# Side-chain replacements in a nanobody against a Lactococcus Rrf2 family protein

Target, an Rrf2 family protein from Lactococcus (possibly one domain of it): MPLSSRFTIALHILSLLGTKDKEKMTSQLMAASIGVNPVVVRKVLGHLKTADIITVKRGQGGASIAKTPENITYFDVYRAVEVVPKAGLFNFHNNPNPACVVGKNIHAILDDDLAHAQETFESFLKTKTIAQLLDKTNQYIQD

Starting nanobody, numbered sequentially along the chain: QVQLQESGGGLVQAGGSLRLSCAASGNIKKLYLMGWYRQAPGKEREFVAAINTYGNAQYADSVKGRFTISRDNAKNTVYLQMNSLKPEDTAVYYCASIIFDYWGQGTQVTVSS

Backbone model:
């Protein structure tokens, strides 16, 4: 997956938990909605719980979004579900040719641009909150 | 508003088959996750199967391999094909719009031994 599909799955889960019937939303029903294996849903729920984005009560279907969704950003969700915390958008190719002037210097040529693109991506995610996600979800439901 | 109407229930011998239908009308945005539940006398209502708009389905373990949920989005209709029926499948079967908690009136399925 180029960007983590776990990120969009996590946002889908949070949208479901923000709906009218959230107390009955088991991992199996979430999986049916999302179109993935329930094992994937349970793993993402675990990551969200560990990051305090959701709380989980005993029994099936007991997940709830944390009390302050206005303080939880898309970036918090992105970080919670990424397996490698330092992973970015870009994988640099290995072993550029050191006998070529371009190949020898390609990191010096590109690294600043890639770092800036990464910072722009992360900054954008920090501007979006789970409260905004839930507002959008509820607008579509009421439409 | 969503209205759900089940049909296709009845009496069938063990090992037989039935096909339930659920005609849905109203706000199509509320038909995204549709499903079937059932309730036997004296028992709690239990999940049977669910299907999203794209056809991705999930099943309760007790019916997996025997029941198939499907939908026709052009007709706003959801189906439950029930094969290899057992007496323990006897229940009132309800169609539901799961996320939005809309329910049909139910249709009786009785499987005789």
């Amino acid at each position: 997956m180029p960007l983590s599909s776990r990120f969009t799955i996590a946002l889908h889960i949070l949208s479901l938990l923000g709906t009218k019937d959230k107390e009955k939303m088991t991992s199996q029903l979430m999986a049916a909605s999302i179109g993935v294996n329930p094992v994937v849903v349970r793993k993402v729920l675990g990551h969200l719980k560990t990051a305090d984005i959701i709380t989980v009560k005993r029994g099936q279907g007991g997940a709830s979004i944390a009390k302050t969704p206005e303080n939880i950003t898309y970036f918090d969700v992105y970080r919670a579900v990424e397996v490698v915390p330092k992973a970015g958008l870009f994988n640099f190719h290995n072993n550029p040719n050191p006998a070529c002037v371009v190949g020898k210097n390609i990191h010096a040529i590109l690294d600043d641009d890639l770092a800036h693109a990464q910072e722009t991506f992360e900054s954008f995610l920090k501007t979006k909150t789970i409260a905004q996600l839930l507002d959008k979800t509820n607008q579509y439901i009421q439409d | 508003q969503v209205q759900l109407q089940e049909s296709g229930g009845g009496l069938v011998q063990a090992g037989g088959s039935l096909r339930l239908s659920c005609a849905a009308s109203g706000n199509i945005k509320k038909l995204y996750l549709m499903g079937w539940y059932r309730q036997a006398p004296g028992k709690e209502r239990e999940f049977v199967a669910a299907i999203n708009t794209y056809g991705n389905a999930q099943y309760a373990d007790s019916v997996k391999g025997r029941f198939t949920i499907s939908r026709d989005n052009a007709k706003n209709t959801v189906y439950l094909q029930m094969n290899s029926l057992k007496p323990e499948d006897t229940a009132v079967y309800y169609c539901a719009s799961i996320i939005f908690d809309y329910w049909g009136q139910g249709t009786q399925v009785t499987v005789s031994s």

All structures and changes in binding described here were predicted by computation, and none was measured.

## L33F+Q58S

The L33F+Q58S mutant scored far below the starting nanobody, which stayed on as the current lead. Binder L33 in CDR1 had rested against target A32 and S33, while binder Q58 in CDR2 had stretched across target Q28, A31, A32 and P38. The mutant could not be placed reliably on the target. Phenylalanine may have crowded a close-fitting helical surface, or serine may have been too short to cover it.

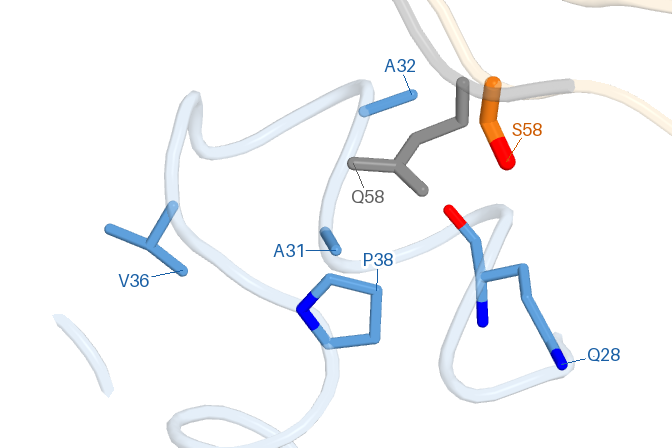
Binder Q58S near target Q28, A31, A32, V36 and P38, with the old side chain gray, the new one orange and target residues blue. Only one of the repeated predictions is pictured each time, with dashes for its possible hydrogen bonds; the text follows the consensus of the predictions, so the two can differ.

## Y32G+N56D

Predicted binding was much weaker with Y32G+N56D, and the model settled on no clear complex. Binder Y32 in CDR1 had leaned on target S33 and hydrogen-bonded to its backbone, and binder N56 in CDR2 had lain against target G35. Glycine removed the tyrosine side chain and could have loosened the loop. Aspartate kept the shape of asparagine but brought a charge, which is costly to shield from water without a partner.

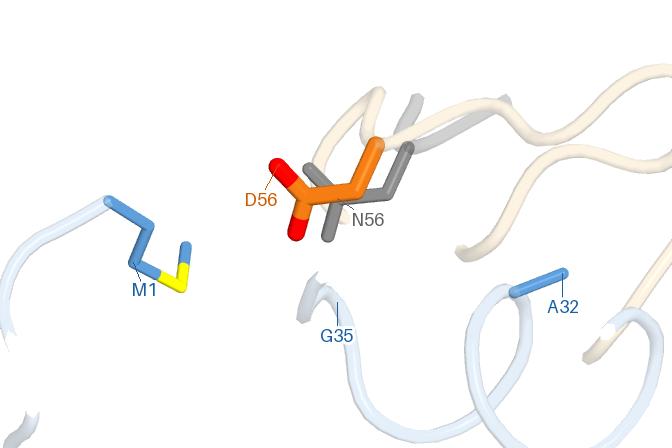
Binder N56D beside target M1, A32 and G35.

## L33F+I99V

By the model, L33F+I99V was far less likely to bind than the current lead. Binder I99 in CDR3 had made a hydrophobic contact with target L16, which the shorter valine might have reached less well. No dependable binding mode emerged to test that idea. Phenylalanine at binder position 33 had now appeared in poor mutants with different partners, suggesting that a ring fitted badly against target A32 and S33.

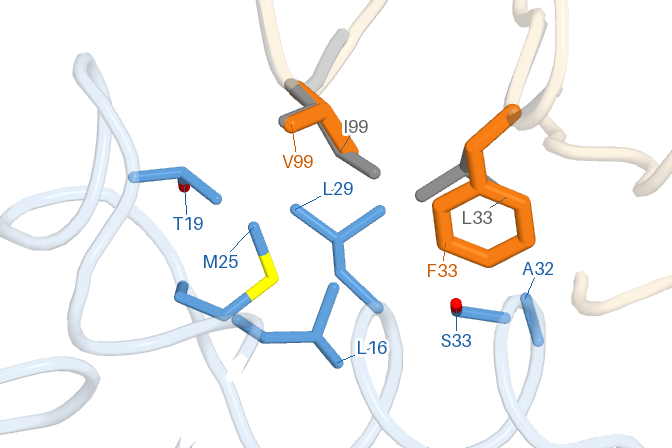
Binder L33F and I99V, laid onto the earlier design's pose, with target L16, T19, M25, L29, A32 and S33.

## I99M

I99M left predicted affinity about the same and was not carried forward. The longer, flexible methionine in CDR3 kept the contact with target L16 and also reached target M25. Elsewhere, binder K29 came against target Y140 and hydrogen-bonded to its backbone. The position evidently had room for another hydrophobic side chain, but the added contacts brought no clear advantage.

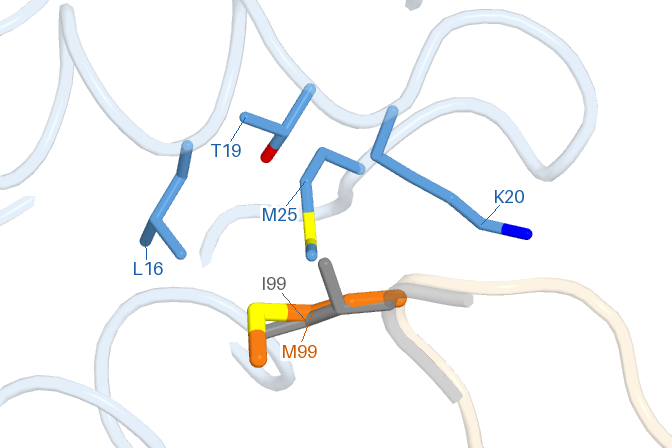
Binder I99M among target L16, T19, K20 and M25.

## L33N+I98L

Predicted affinity decreased sharply with L33N+I98L, leaving the current lead in place. The mutant's position on the target was uncertain. Asparagine put a polar amide where binder L33 had offered a nonpolar surface to target A32 and S33. In CDR3, leucine moved the branch point of binder I98, which had touched target L29. Either replacement could have spoiled the fit against this helix.

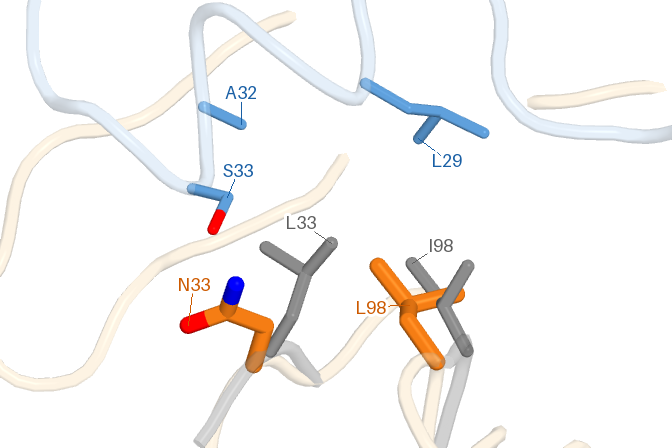
Binder L33N and I98L, superimposed on the earlier design's pose, with target L29, A32 and S33.

## A50R

A50R scored far below the current lead. Binder A50 in CDR2 had only grazed target L29 and A32, and with arginine there the model found no convincing arrangement of the chains. Since this replacement stood alone, the loss belonged to it. The alanine's light contact probably reflected a tight space with no room for a long, charged side chain.

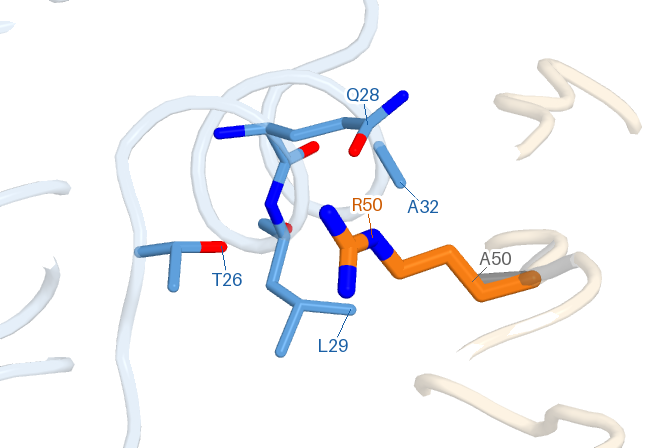
Binder A50R, laid onto the earlier design's pose, near target T26, Q28, L29 and A32.

## N52L

With N52L, the nanobody was much less likely to bind, by the model, and had no well-defined placement. Binder N52 in CDR2 had hydrogen-bonded to the backbone of target A32 and S33, at the end of a helix. Leucine is similar in size but cannot form such bonds. It probably left those backbone groups covered and without a partner.

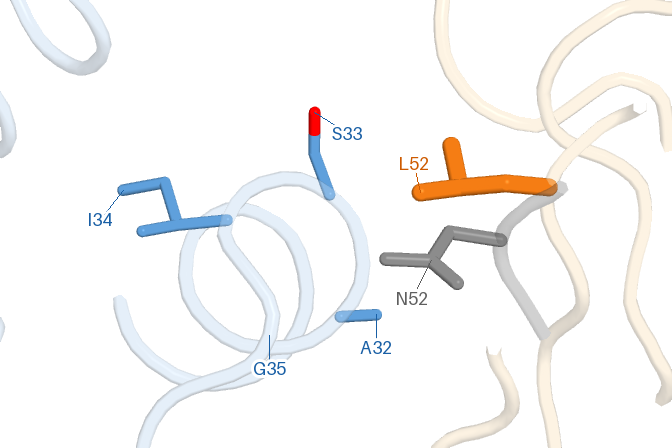
Binder N52L next to target A32, S33, I34 and G35.

## N56V+F100K

N56V+F100K made predicted binding far weaker, and no trustworthy complex was obtained. Valine put a branched, nonpolar group where binder N56 had met target G35. Lysine removed the ring of binder F100 in CDR3, which had rested on target I141. The blame could not be divided, although both mutants that had altered binder N56 had fared badly.

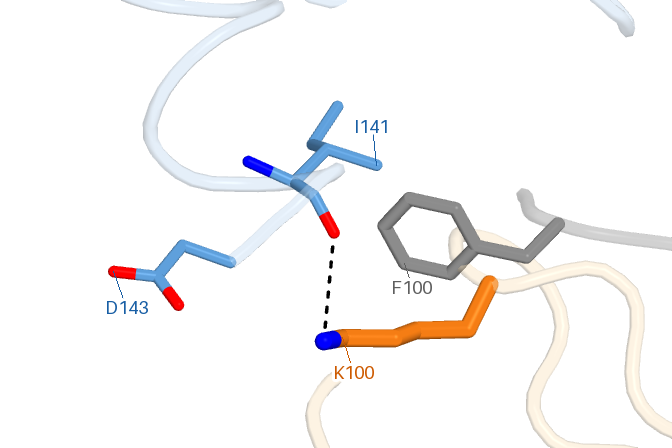
Binder F100K with target I141 and D143.

## Y32T+Q58S

The Y32T+Q58S mutant also scored far below the current lead, with its docking unresolved. Both replacements kept a polar group but shortened the side chain. Threonine probably could not reach target S33 as binder Y32 had, nor serine span target Q28 to P38 as binder Q58 had. Neither effect was isolated.

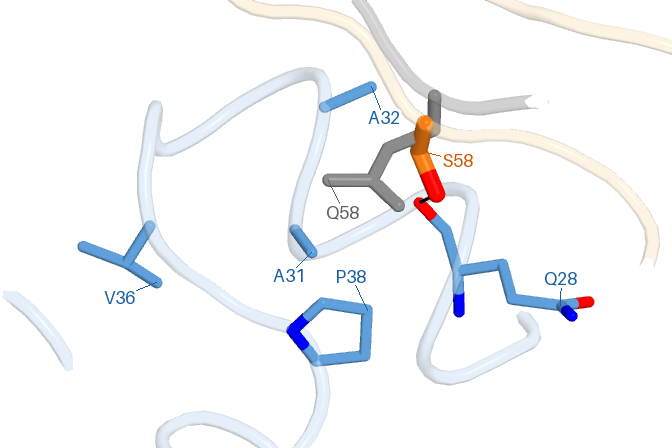
Binder Q58S facing target Q28, A31, A32, V36 and P38.

## L33P+I99V

A large decrease in predicted affinity followed L33P+I99V, and the model could not orient the mutant with confidence. Proline lacks a backbone NH and restricts the chain, so it may have distorted the end of CDR1 as well as losing leucine's fit against target A32 and S33. Valine again shortened the binder side chain that had touched target L16.

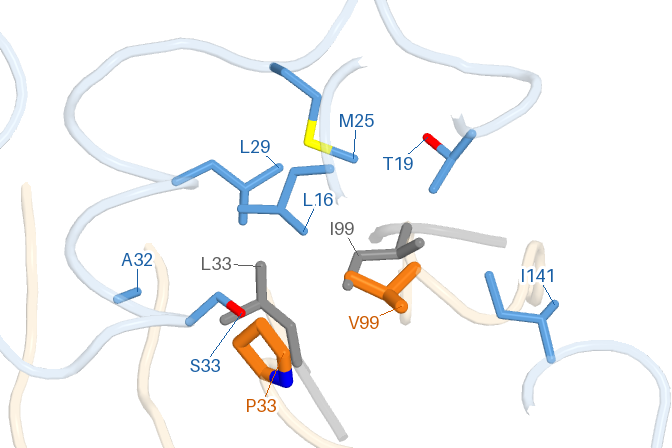
Binder L33P and I99V with target L16, T19, M25, L29, A32, S33 and I141.

## N27D+L33F

N27D+L33F was far less likely to bind, by the model, so the starting nanobody remained the current lead. No reliable interface was predicted. Binder N27 in CDR1 had brushed target I141 and D143, and an aspartate there might have been repelled by the latter. The simpler inference was again L33F, which had accompanied a large loss with every partner, though it was never tried alone.

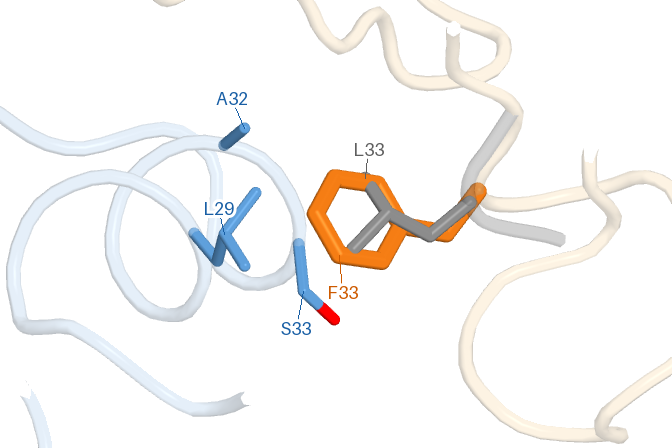
Binder L33F against target L29, A32 and S33.

## D101S

Predicted affinity increased with D101S, and this mutant became the current lead. Binder D101 in CDR3 had been in marginal contact with target D21, in a loop that also carries the acidic E23. The new serine hydrogen-bonded to the backbone of target E23, and binder K29 gained a bond to the backbone of target Y140. Removing a negative charge probably eased repulsion, while the small hydroxyl side chain could approach the loop closely.

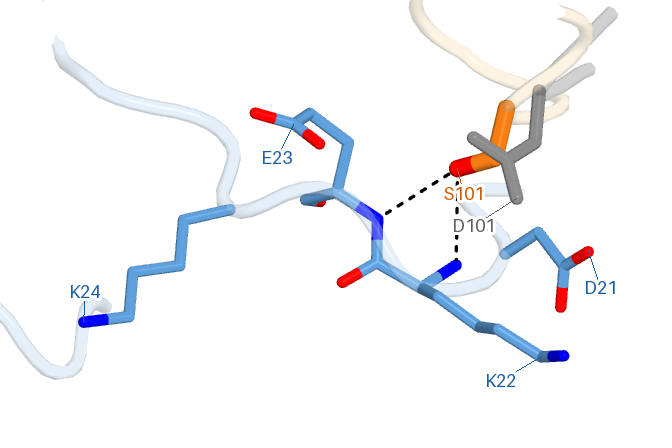
Binder D101S beside target D21, K22, E23 and K24.

## K30H+Y32V

K30H+Y32V scored below the current lead and was dropped. In CDR1, binder K30 had lain against target I141, whereas histidine only skimmed target I141 and D143. Valine kept no stable contact, giving up the tyrosine's hydrogen bond and close fit at target S33. Binder K29 also lost its bond to target Y140, and binder N52 its snug contact with target S33. Binder I98 and W103 gained contact with target E23, but this apparently did not make up for the looser CDR1.

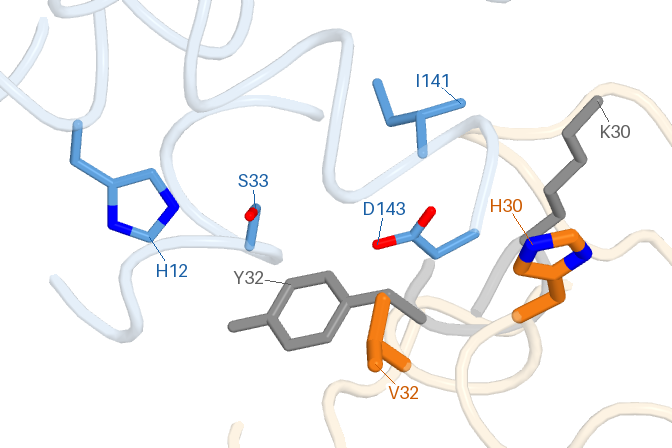
Binder K30H and Y32V with target H12, S33, I141 and D143.

## K29R+F100R

Predicted binding was stronger with K29R+F100R, which joined D101S in the current lead. Binder R100 kept phenylalanine's contact with target I141 and added a salt bridge to target D143. Arginine plausibly suited the spot because its hydrocarbon stem can meet a nonpolar residue while its tip pairs with an acid. The earlier F100K had also brought a positive charge, but in a different background and alongside N56V, so it offered no clean comparison.

Binder R29 made no lasting contact, whereas K29 had touched target Y140 and I141. Binder K30 left target I141 and took over the bond to the Y140 backbone. Binder I98 reached target E23 and binder I99 reached target I141, while binder Y32 lost its hold on target S33. The salt bridge was a reasonable explanation for the gain, but neither replacement was tested alone.

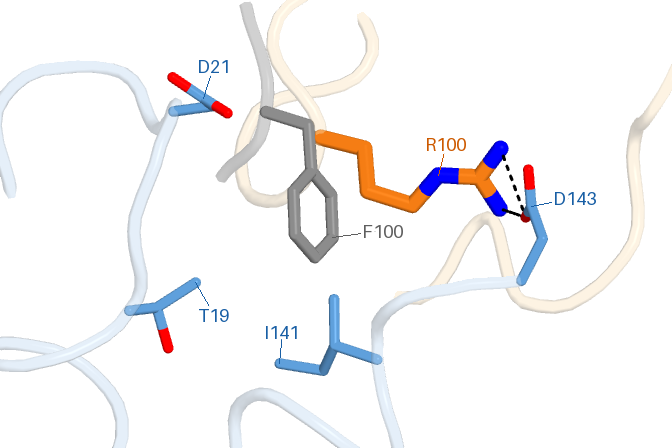
Binder F100R near target T19, D21, I141 and D143.

## K30L+Y59Q

The K30L+Y59Q mutant scored above the current lead and took its place, keeping the earlier replacements. Binder L30 gave up lysine's bond to the target Y140 backbone and settled against target I141 and D143. Binder R29 now supplied that bond and rested on target Y140, and the backbone of binder Q1 bonded to target D143.

In CDR2, binder Q59 bonded to target Q28 through its backbone, just as Y59 had. The contacts therefore pointed more toward CDR1, where leucine may have fitted target I141 better than lysine or histidine, although a contribution from Y59Q could not be excluded.

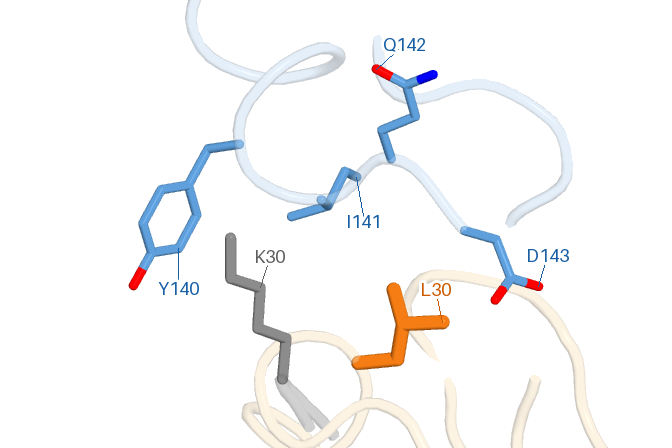
Binder K30L alongside target Y140, I141, Q142 and D143.

## Q58A+S101R

With Q58A+S101R, predicted affinity decreased greatly, and the current lead was kept. Binder Q58 had covered target A31, A32 and P38, but alanine touched only target Q28. Binder S101 had sat against target K22 and E23, hydrogen-bonding to the latter. Arginine formed a salt bridge with target E23, a bond to the backbone of target K22 and a backbone-to-backbone bond with target D21.

Those favorable-looking contacts did not explain the loss. Shortening binder Q58 was the likelier cause, in line with both Q58S mutants, but arginine's bulk may have carried a cost too.

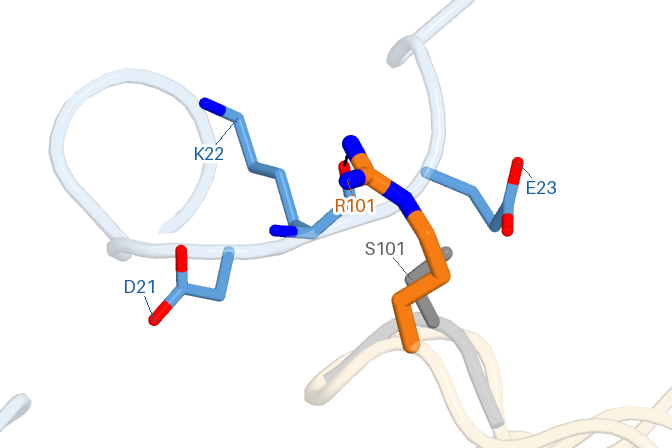
Binder S101R with target D21, K22 and E23.

## The final design and what the target favors

The best design overall was K29R+K30L+Y59Q+F100R+D101S. It scored far above the starting nanobody, and its interface was predicted with confidence.

Final nanobody: QVQLQESGGGLVQAGGSLRLSCAASGNIRLLYLMGWYRQAPGKEREFVAAINTYGNAQQADSVKGRFTISRDNAKNTVYLQMNSLKPEDTAVYYCASIIRSYWGQGTQVTVSS

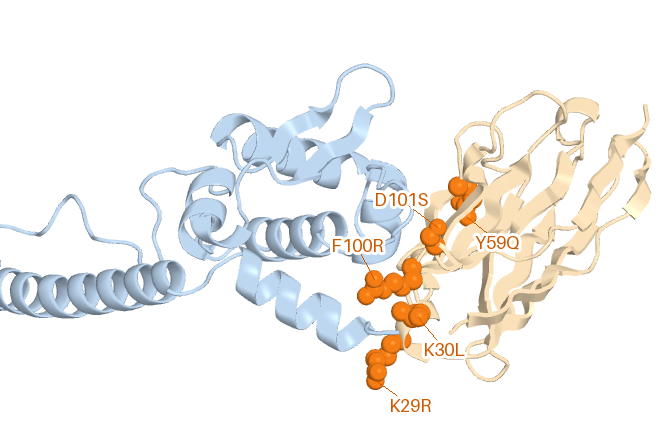
The whole final complex, with the target pale blue, the binder pale orange and side chains that differ from the start as orange spheres.

The predictions favored preserving the binder residues over target Q28 to P38. These were F47 against target Q28 and L29, I98 against target L29, leucine at binder position 33, a small residue at 50, a hydrogen-bonding amide at 52, asparagine at 56 and the reach of glutamine at 58. Binder Y32, whose bond to target S33 was present again in the final model, also looked worth keeping. Only A50R and N52L were isolated, so the other preferences were less certain.

The predicted gains came mainly around the target's K20 to E23 loop and its C-terminal Y140 to D143. A small, neutral, polar residue at binder position 101 suited the loop, with binder I98 and W103 also meeting target E23. Near target I141, the model favored hydrophobic residues at binder positions 30 and 99, together with arginines at 29 and 100. In the final model, binder R29 bonded to the target Y140 backbone, and binder R100 touched target I141 and bonded to the target K20 backbone, while binder Y102 hydrogen-bonded to target D143.

The predictions argued against an acid facing target D21 and E23, extra bulk at binder positions 33 and 50, a nonpolar residue at 52, and shorter side chains at 32 and 58.